The starting design is a 66-residue minibinder that sets two helices against a helix and neighbouring loops of its target, the putative C-type lectin protein FPV003/FPV258 from Avipoxvirus. Binding has not been measured; all structures and outcomes here are computed predictions.

Target: MKSLILIAMLLMLDCANSLNCRGPYTSYNNKCIWVNRLDKMHHKKTYSEASTTCLITFPMGTLARRSLIDNEKDMKFISKFGMGQSLWIRDDKKPEVGKCAYTDGKTFGFSPCNATYGFVCID

Starting design: MKPLTKKQYEKLFKIAQKYLDELQKEYGLDLDEVQDKYGDPPAKFVAAQYEKIAEEDDEDDELYFQ

In silico complex, binder last:
């Protein structure tokens, strides 16, 4: 029993430390996450442009889903690194036509998809 | 992967955006639905285009930054 607990702990540490986040992605909460914001020389983008940027930036991710980040750890990380700015994400439910989901790390909302925001990518 | 120049990155951006637009139009889906239904194929397509573009000679352009 003690050996299994130690082995499980070591495996969890190995998994967390084995994440090979590349480019702009940061290892946090067992995932590779990129919070793209204005003050890092990243321009505000429309929803479509943000989605495309996630897709073409190695290792080729997507906009983060709300369900993946809607927890205390991730929301605090997003709030801190996004500096409270609005950031494009994907919702789990289909928004109204022409509306896209965003978060500022505290709340979730919807804006016209042609608005220009930062964004959050997940790999 | 080999880093892209700014010009190469912009080329890839246009190719990827066109591809996603074509999928949306062909299947009558929005961008999120296309990515959910066809997530792996867009990434594989983009990875192949990335490799092609990165092998092009573009030493006179500045490297991409984020």
């Amino acid at each position: 029993m003690k050996s299994l607990i130690l082995i499980a702990m070591l495996l969890m540490l190995d998994c967390a430390n084995s994440l090979n986040c590349r480019g702009p992605y940061t290892s946090y909460n067992n995932k590779c996450i990129w919070v793209n914001r204005l003050d890092k020389m990243h321009h505000k983008k429309t929803y479509s442009e943000a989605s495309t940027t996630c897709l073409i930036t190695f290792p080729m991710g997507t906009l983060a889903r709300r369900s993946l980040i809607d927890n205390e750890k991730d929301m605090k990380f997003i709030s801190k690194f996004g500096m409270g700015q609005s950031l494009w994400i994907r919702d789990d439910k289909k928004p109204e036509v022409g509306k896209c989901a965003y978060t500022d790390g505290k709340t979730f909302g919807f804006s016209p998809c042609n608005a220009t925001y930062g964004f959050v990518c997940i790999d | 992967m080999k880093p892209l120049t700014k010009k190469q990155y912009e080329k890839l951006f246009k190719i990827a955006q066109k591809y996603l637009d074509e999928l949306q139009k062909e299947y009558g889906l929005d961008l999120d639905e296309v990515q959910d239904k066809y997530g792996d194929p867009p990434a594989k397509f983009v990875a192949a285009q990335y490799e092609k573009i990165a092998e092009e000679d573009d030493e006179d352009d500045e490297l991409y930054f984020q």

On the binder's first helix, Y9, L12 and F13 gather around target I56, and L20 meets target L55. On the second, L31 and D32 lie against target Y47, P42 and V46 cover target L55, and A47 and Y50 rest on target M60. Salt bridges link binder D30 and E33 to target K94, and binder D36 to target R65 and R90. All edits are to the binder, and each mutant is built on and compared with the incumbent, the best design so far.

Consider D32V+A43V: relative to the starting design, predicted affinity is sharply lowered. V32 cannot keep the aspartate's hydrogen bond to target Y47 and leaves target R90, while V43 settles against target L55. Binder L31 and E33 also lose contacts, which suggests a loosened start to the second helix, though neither edit is isolated.

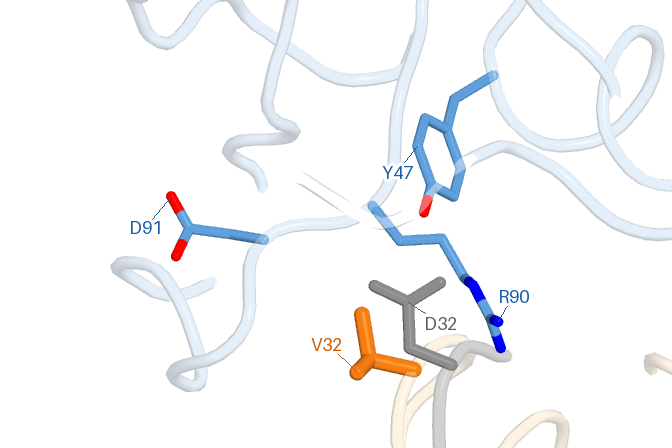
D32V with target Y47, R90 and D91, showing the old side chain in gray, the new in orange and the target's residues in blue. These views use one predicted model apiece and draw its polar contacts as dashes; the text counts only contacts that most of the models share.

After D30E, predicted affinity is lower. This loop residue still touches target K94, but both it and binder E33 lose their salt bridges to that lysine. Since the charge is unchanged, the longer side chain probably misplaces it.

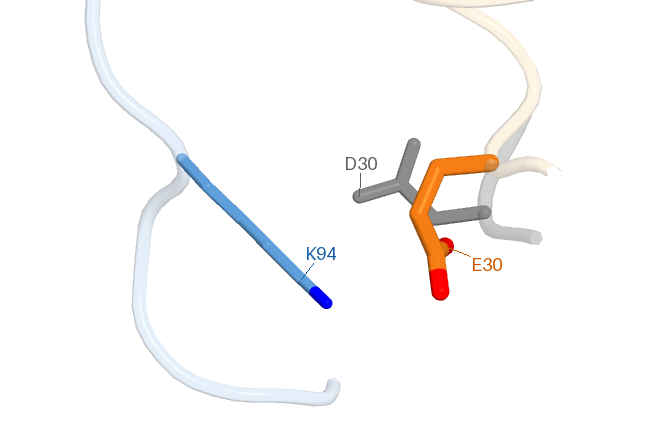
D30E beside target K94.

Once A43K+V46A is made, the binder is expected to grip the target more tightly. On the second helix, A43 only grazes the target, whereas K43 lies along target L55, M60 and G61. A46 gives up target M60 but keeps L55 and I56. The lysine's long hydrocarbon stem may add burial while the alanine allows a closer fit, but their shares cannot be separated. This mutant becomes the incumbent.

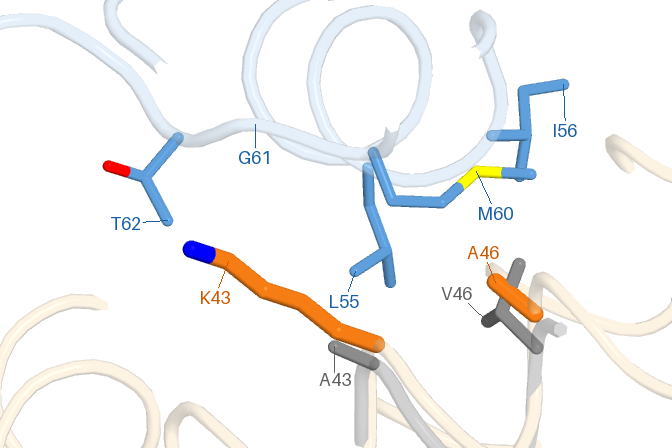
A43K+V46A with target L55, I56, M60 and G61.

Predicted affinity for Y9F+Q35F is improved. F9 contacts target I56 as the tyrosine does. On the second helix, Q35 only brushes the target, whereas F35 sits against target L55 and T62, plausibly burying more nonpolar surface. Both edits pass into the incumbent.

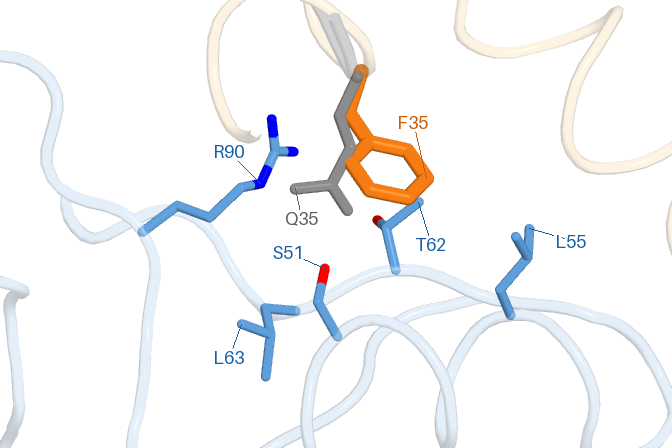
Q35F among target S51, L55, T62 and R90.

Consider D21K: relative to the incumbent, modelled affinity is neither clearly raised nor lowered. Neither side chain at this first-helix position holds a lasting contact with the target, which may be why charge reversal is tolerated. The edit is not kept.

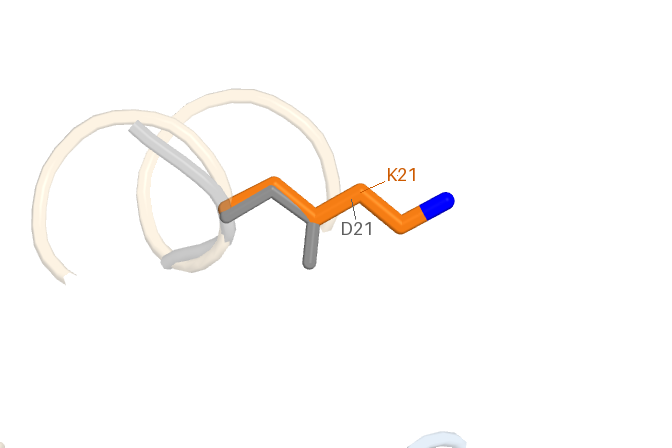
D21K, with no target residue near enough to draw.

After K14R, computed affinity is about the same. Lysine and arginine carry the same charge, and neither steadily engages the target from this part of the first helix. The incumbent stands.

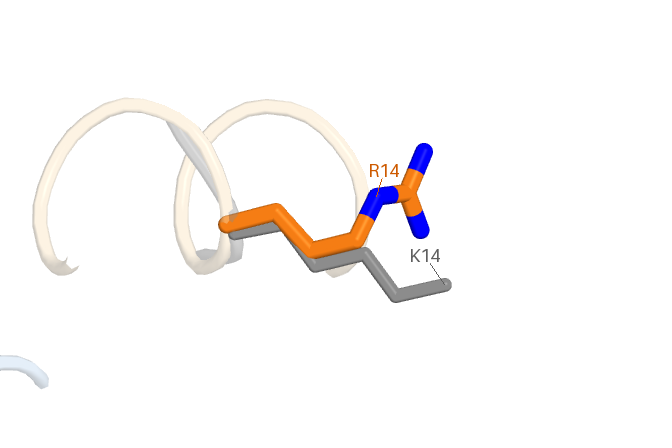
K14R, with no target residue within drawing range.

Once P42Y is made, the predicted grip is far looser than the incumbent's. Y42, on the second helix, keeps the proline's contact with target L55 and adds a hydrogen bond to target T52, while binder D32 gains bonds to target R90. However, binder L20 and F35 both come off target L55. The large ring seems to crowd out packing that the new polar contacts cannot replace.

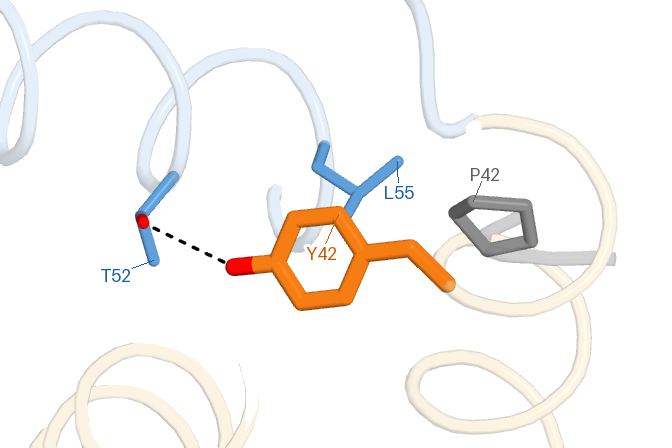
P42Y with target T52 and L55.

Predicted affinity for D32H+K43M is compromised. H32 trades the aspartate's contacts with target Y47 and R90, including the hydrogen bond, for target K93, K94 and P95. M43 retains target M60 and G61 and adds L55. The lost aspartate contacts are the likelier cause, although the pair cannot establish this.

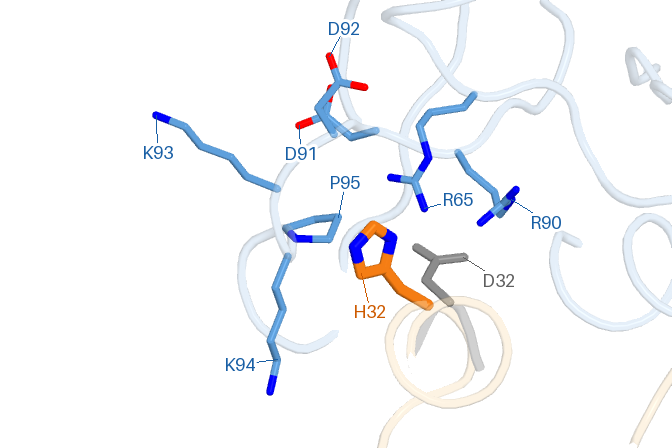
D32H near target R90, K93, K94 and P95.

Consider F13Y: predicted affinity is lowered. Both rings lie across target E49, T52 and I56, but binder Q17 loses the hydrogen bond it makes to target S48 in the incumbent. The added hydroxyl may shift the first helix or be costly to bury.

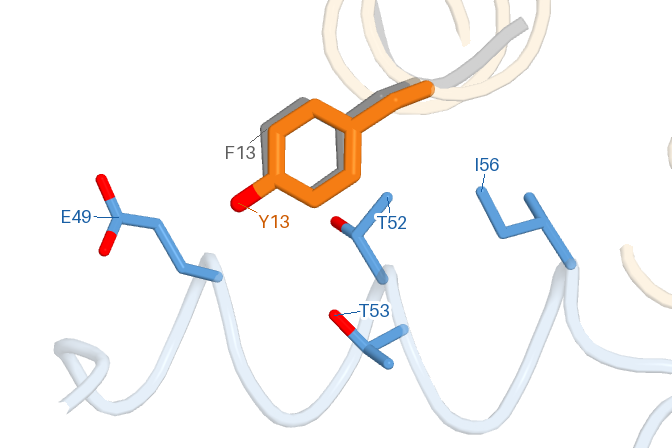
F13Y against target E49, T52, T53 and I56.

After F35A, modelled affinity is lower. The alanine touches target R90 but leaves L55 and T62, which the ring covers, and binder L31 slips off target S51. This single edit supports a contribution from F35 itself, probably through filling that space.

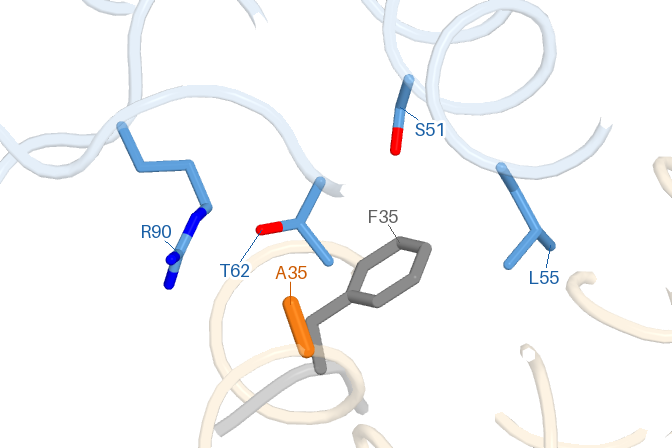
F35A with target S51, L55, T62 and R90.

Once F9Y+L31Y is made, the binder is expected to hold the target much more loosely. Y9 stays on target I56 and forms a hydrogen bond to target T57. Where L31 spans target Y47, S48 and S51, Y31 reaches only S48. A poor fit at position 31 is plausible, but this pair alone cannot assign the loss.

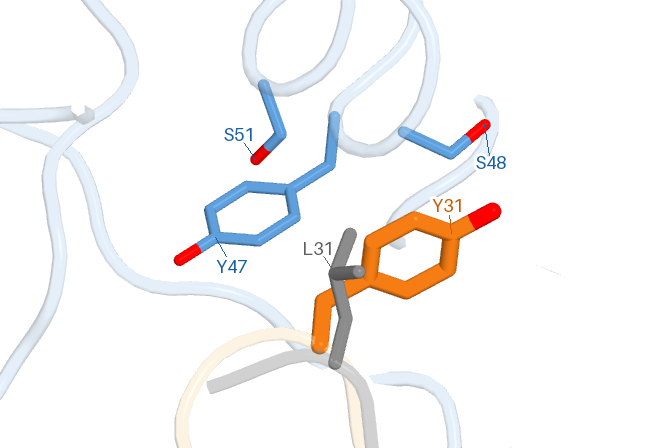
L31Y, from the paired mutant, with target Y47, S48 and S51.

Computed affinity for F13T+A46Y is severely compromised. The short T13 leaves target E49 and scarcely reaches T52 and I56, and binder Q17 loses its hydrogen bond to target S48. Y46 meets the same target L55 and I56 as the alanine, with much more bulk. Lost coverage, crowding or both could be responsible.

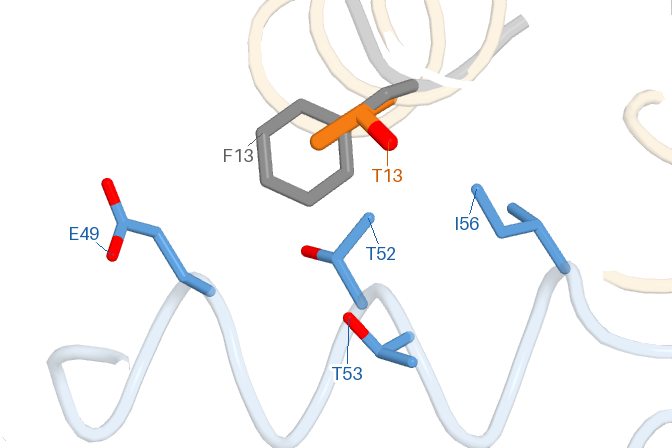
F13T with target E49, T52, T53 and I56.

Consider L12W+D36Y: predicted affinity is greatly lowered. In the incumbent, L12 rests on target I56 and D36 forms salt bridges with target R65 and R90. The mutant cannot be placed reliably on the target, so there are no new contacts to explain the result. Added bulk and lost charge are both candidates.

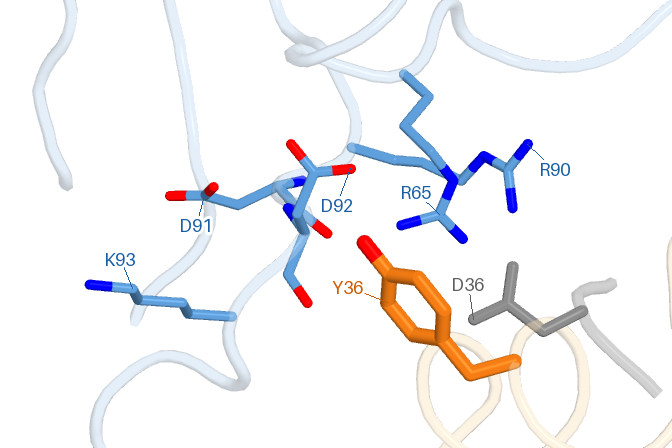
D36Y, laid onto the earlier design's pose, near target R65, R90 and D91.

After L31Y alone, predicted affinity is much lower. The tyrosine keeps target Y47 and S48 and adds a hydrogen bond to S48, but loses S51. This site appears to suit a branched aliphatic side chain better than a long, flat ring, and this edit could by itself account for the decline with F9Y+L31Y.

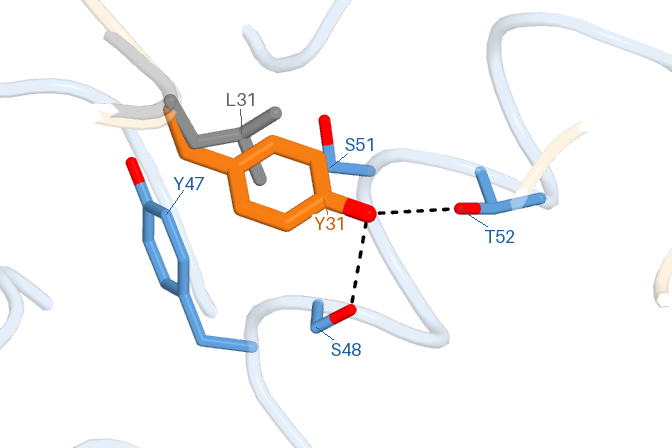
L31Y with target Y47, S48, S51 and T52.

Once A46F is made, the modelled grip is far weaker. F46 keeps target L55 but loses I56, and binder L31 parts from target S51. Read alongside the mutants carrying V46A and A46Y, this suggests that the second helix passes too close to the target here to admit a ring.

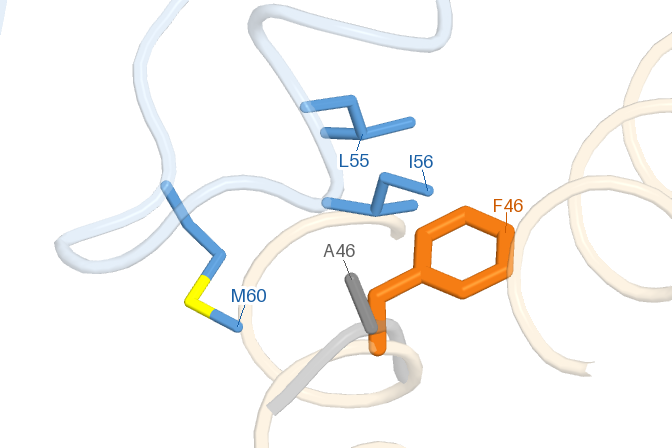
A46F beside target L55, I56 and M60.

Predicted affinity for P42A is improved. Alanine preserves the contact with target L55, and binder F35 gains one with target S51. Replacing proline restores a backbone amide hydrogen and may let the helix seat better, without the bulk of tyrosine. This mutant becomes the incumbent.

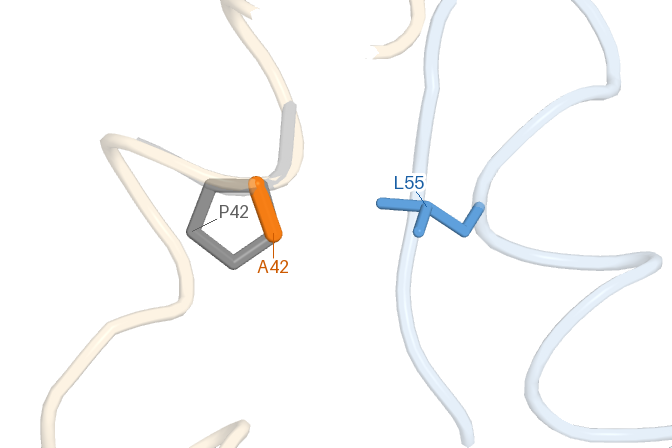
P42A against target L55.

Consider L20E+D32V: relative to the new incumbent, predicted affinity is steeply lowered. E20 largely withdraws from target L55, and V32 exchanges target Y47 and R90 for P95. Binder Q17 gains hydrogen bonds, but binder L31, F35 and K43 each lose some packing. A charge beside a nonpolar patch and the missing aspartate may both contribute. Neither edit is kept.

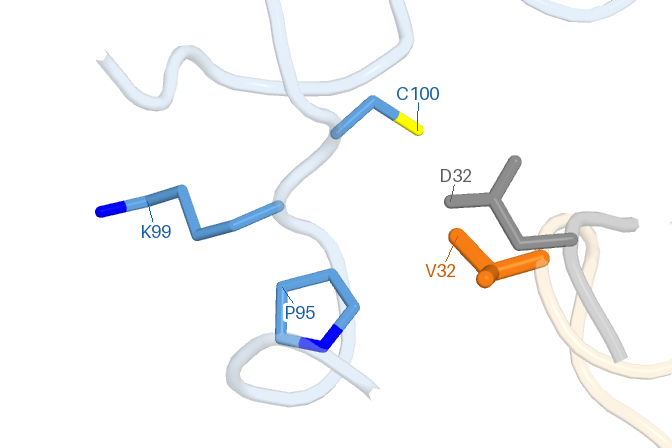
D32V, with the old binder laid onto the new pose, near target P95, K99 and C100.

The best design overall is Y9F+Q35F+P42A+A43K+V46A, which has a confidently modelled interface and is predicted to bind far better than the start.

Final design: MKPLTKKQFEKLFKIAQKYLDELQKEYGLDLDEVFDKYGDPAKKFAAAQYEKIAEEDDEDDELYFQ

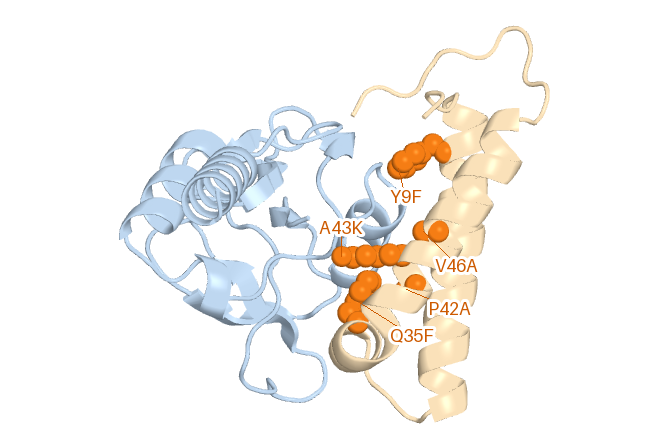
The final complex, with the target pale blue, the binder pale orange and side chains that differ from the start as orange spheres.

The predictions favor a close nonpolar fit around target L55 and I56. Binder F9, L12 and F13 cover I56, L20 and F35 cover L55, and K43, A47 and Y50 extend the interface to target M60. Single edits support phenylalanine over tyrosine at binder position 13, leucine over tyrosine at 31, phenylalanine over alanine at 35, and the small alanine at 42 and 46.

Beside this patch, the favored designs keep acidic side chains: binder D32 at target Y47 and R90, E33 at target K94, and D36 at target R65 and R90, with aspartate preferred to glutamate at binder position 30. The evidence for binder positions 9, 12, 20, 32, 36 and 43 comes only from paired edits, and that for 33, 47 and 50 only from contacts. The predictions argue against aromatic rings at binder positions 31, 42 and 46, against stripping the acidic patch, and against gaining a hydrogen bond at the expense of close packing.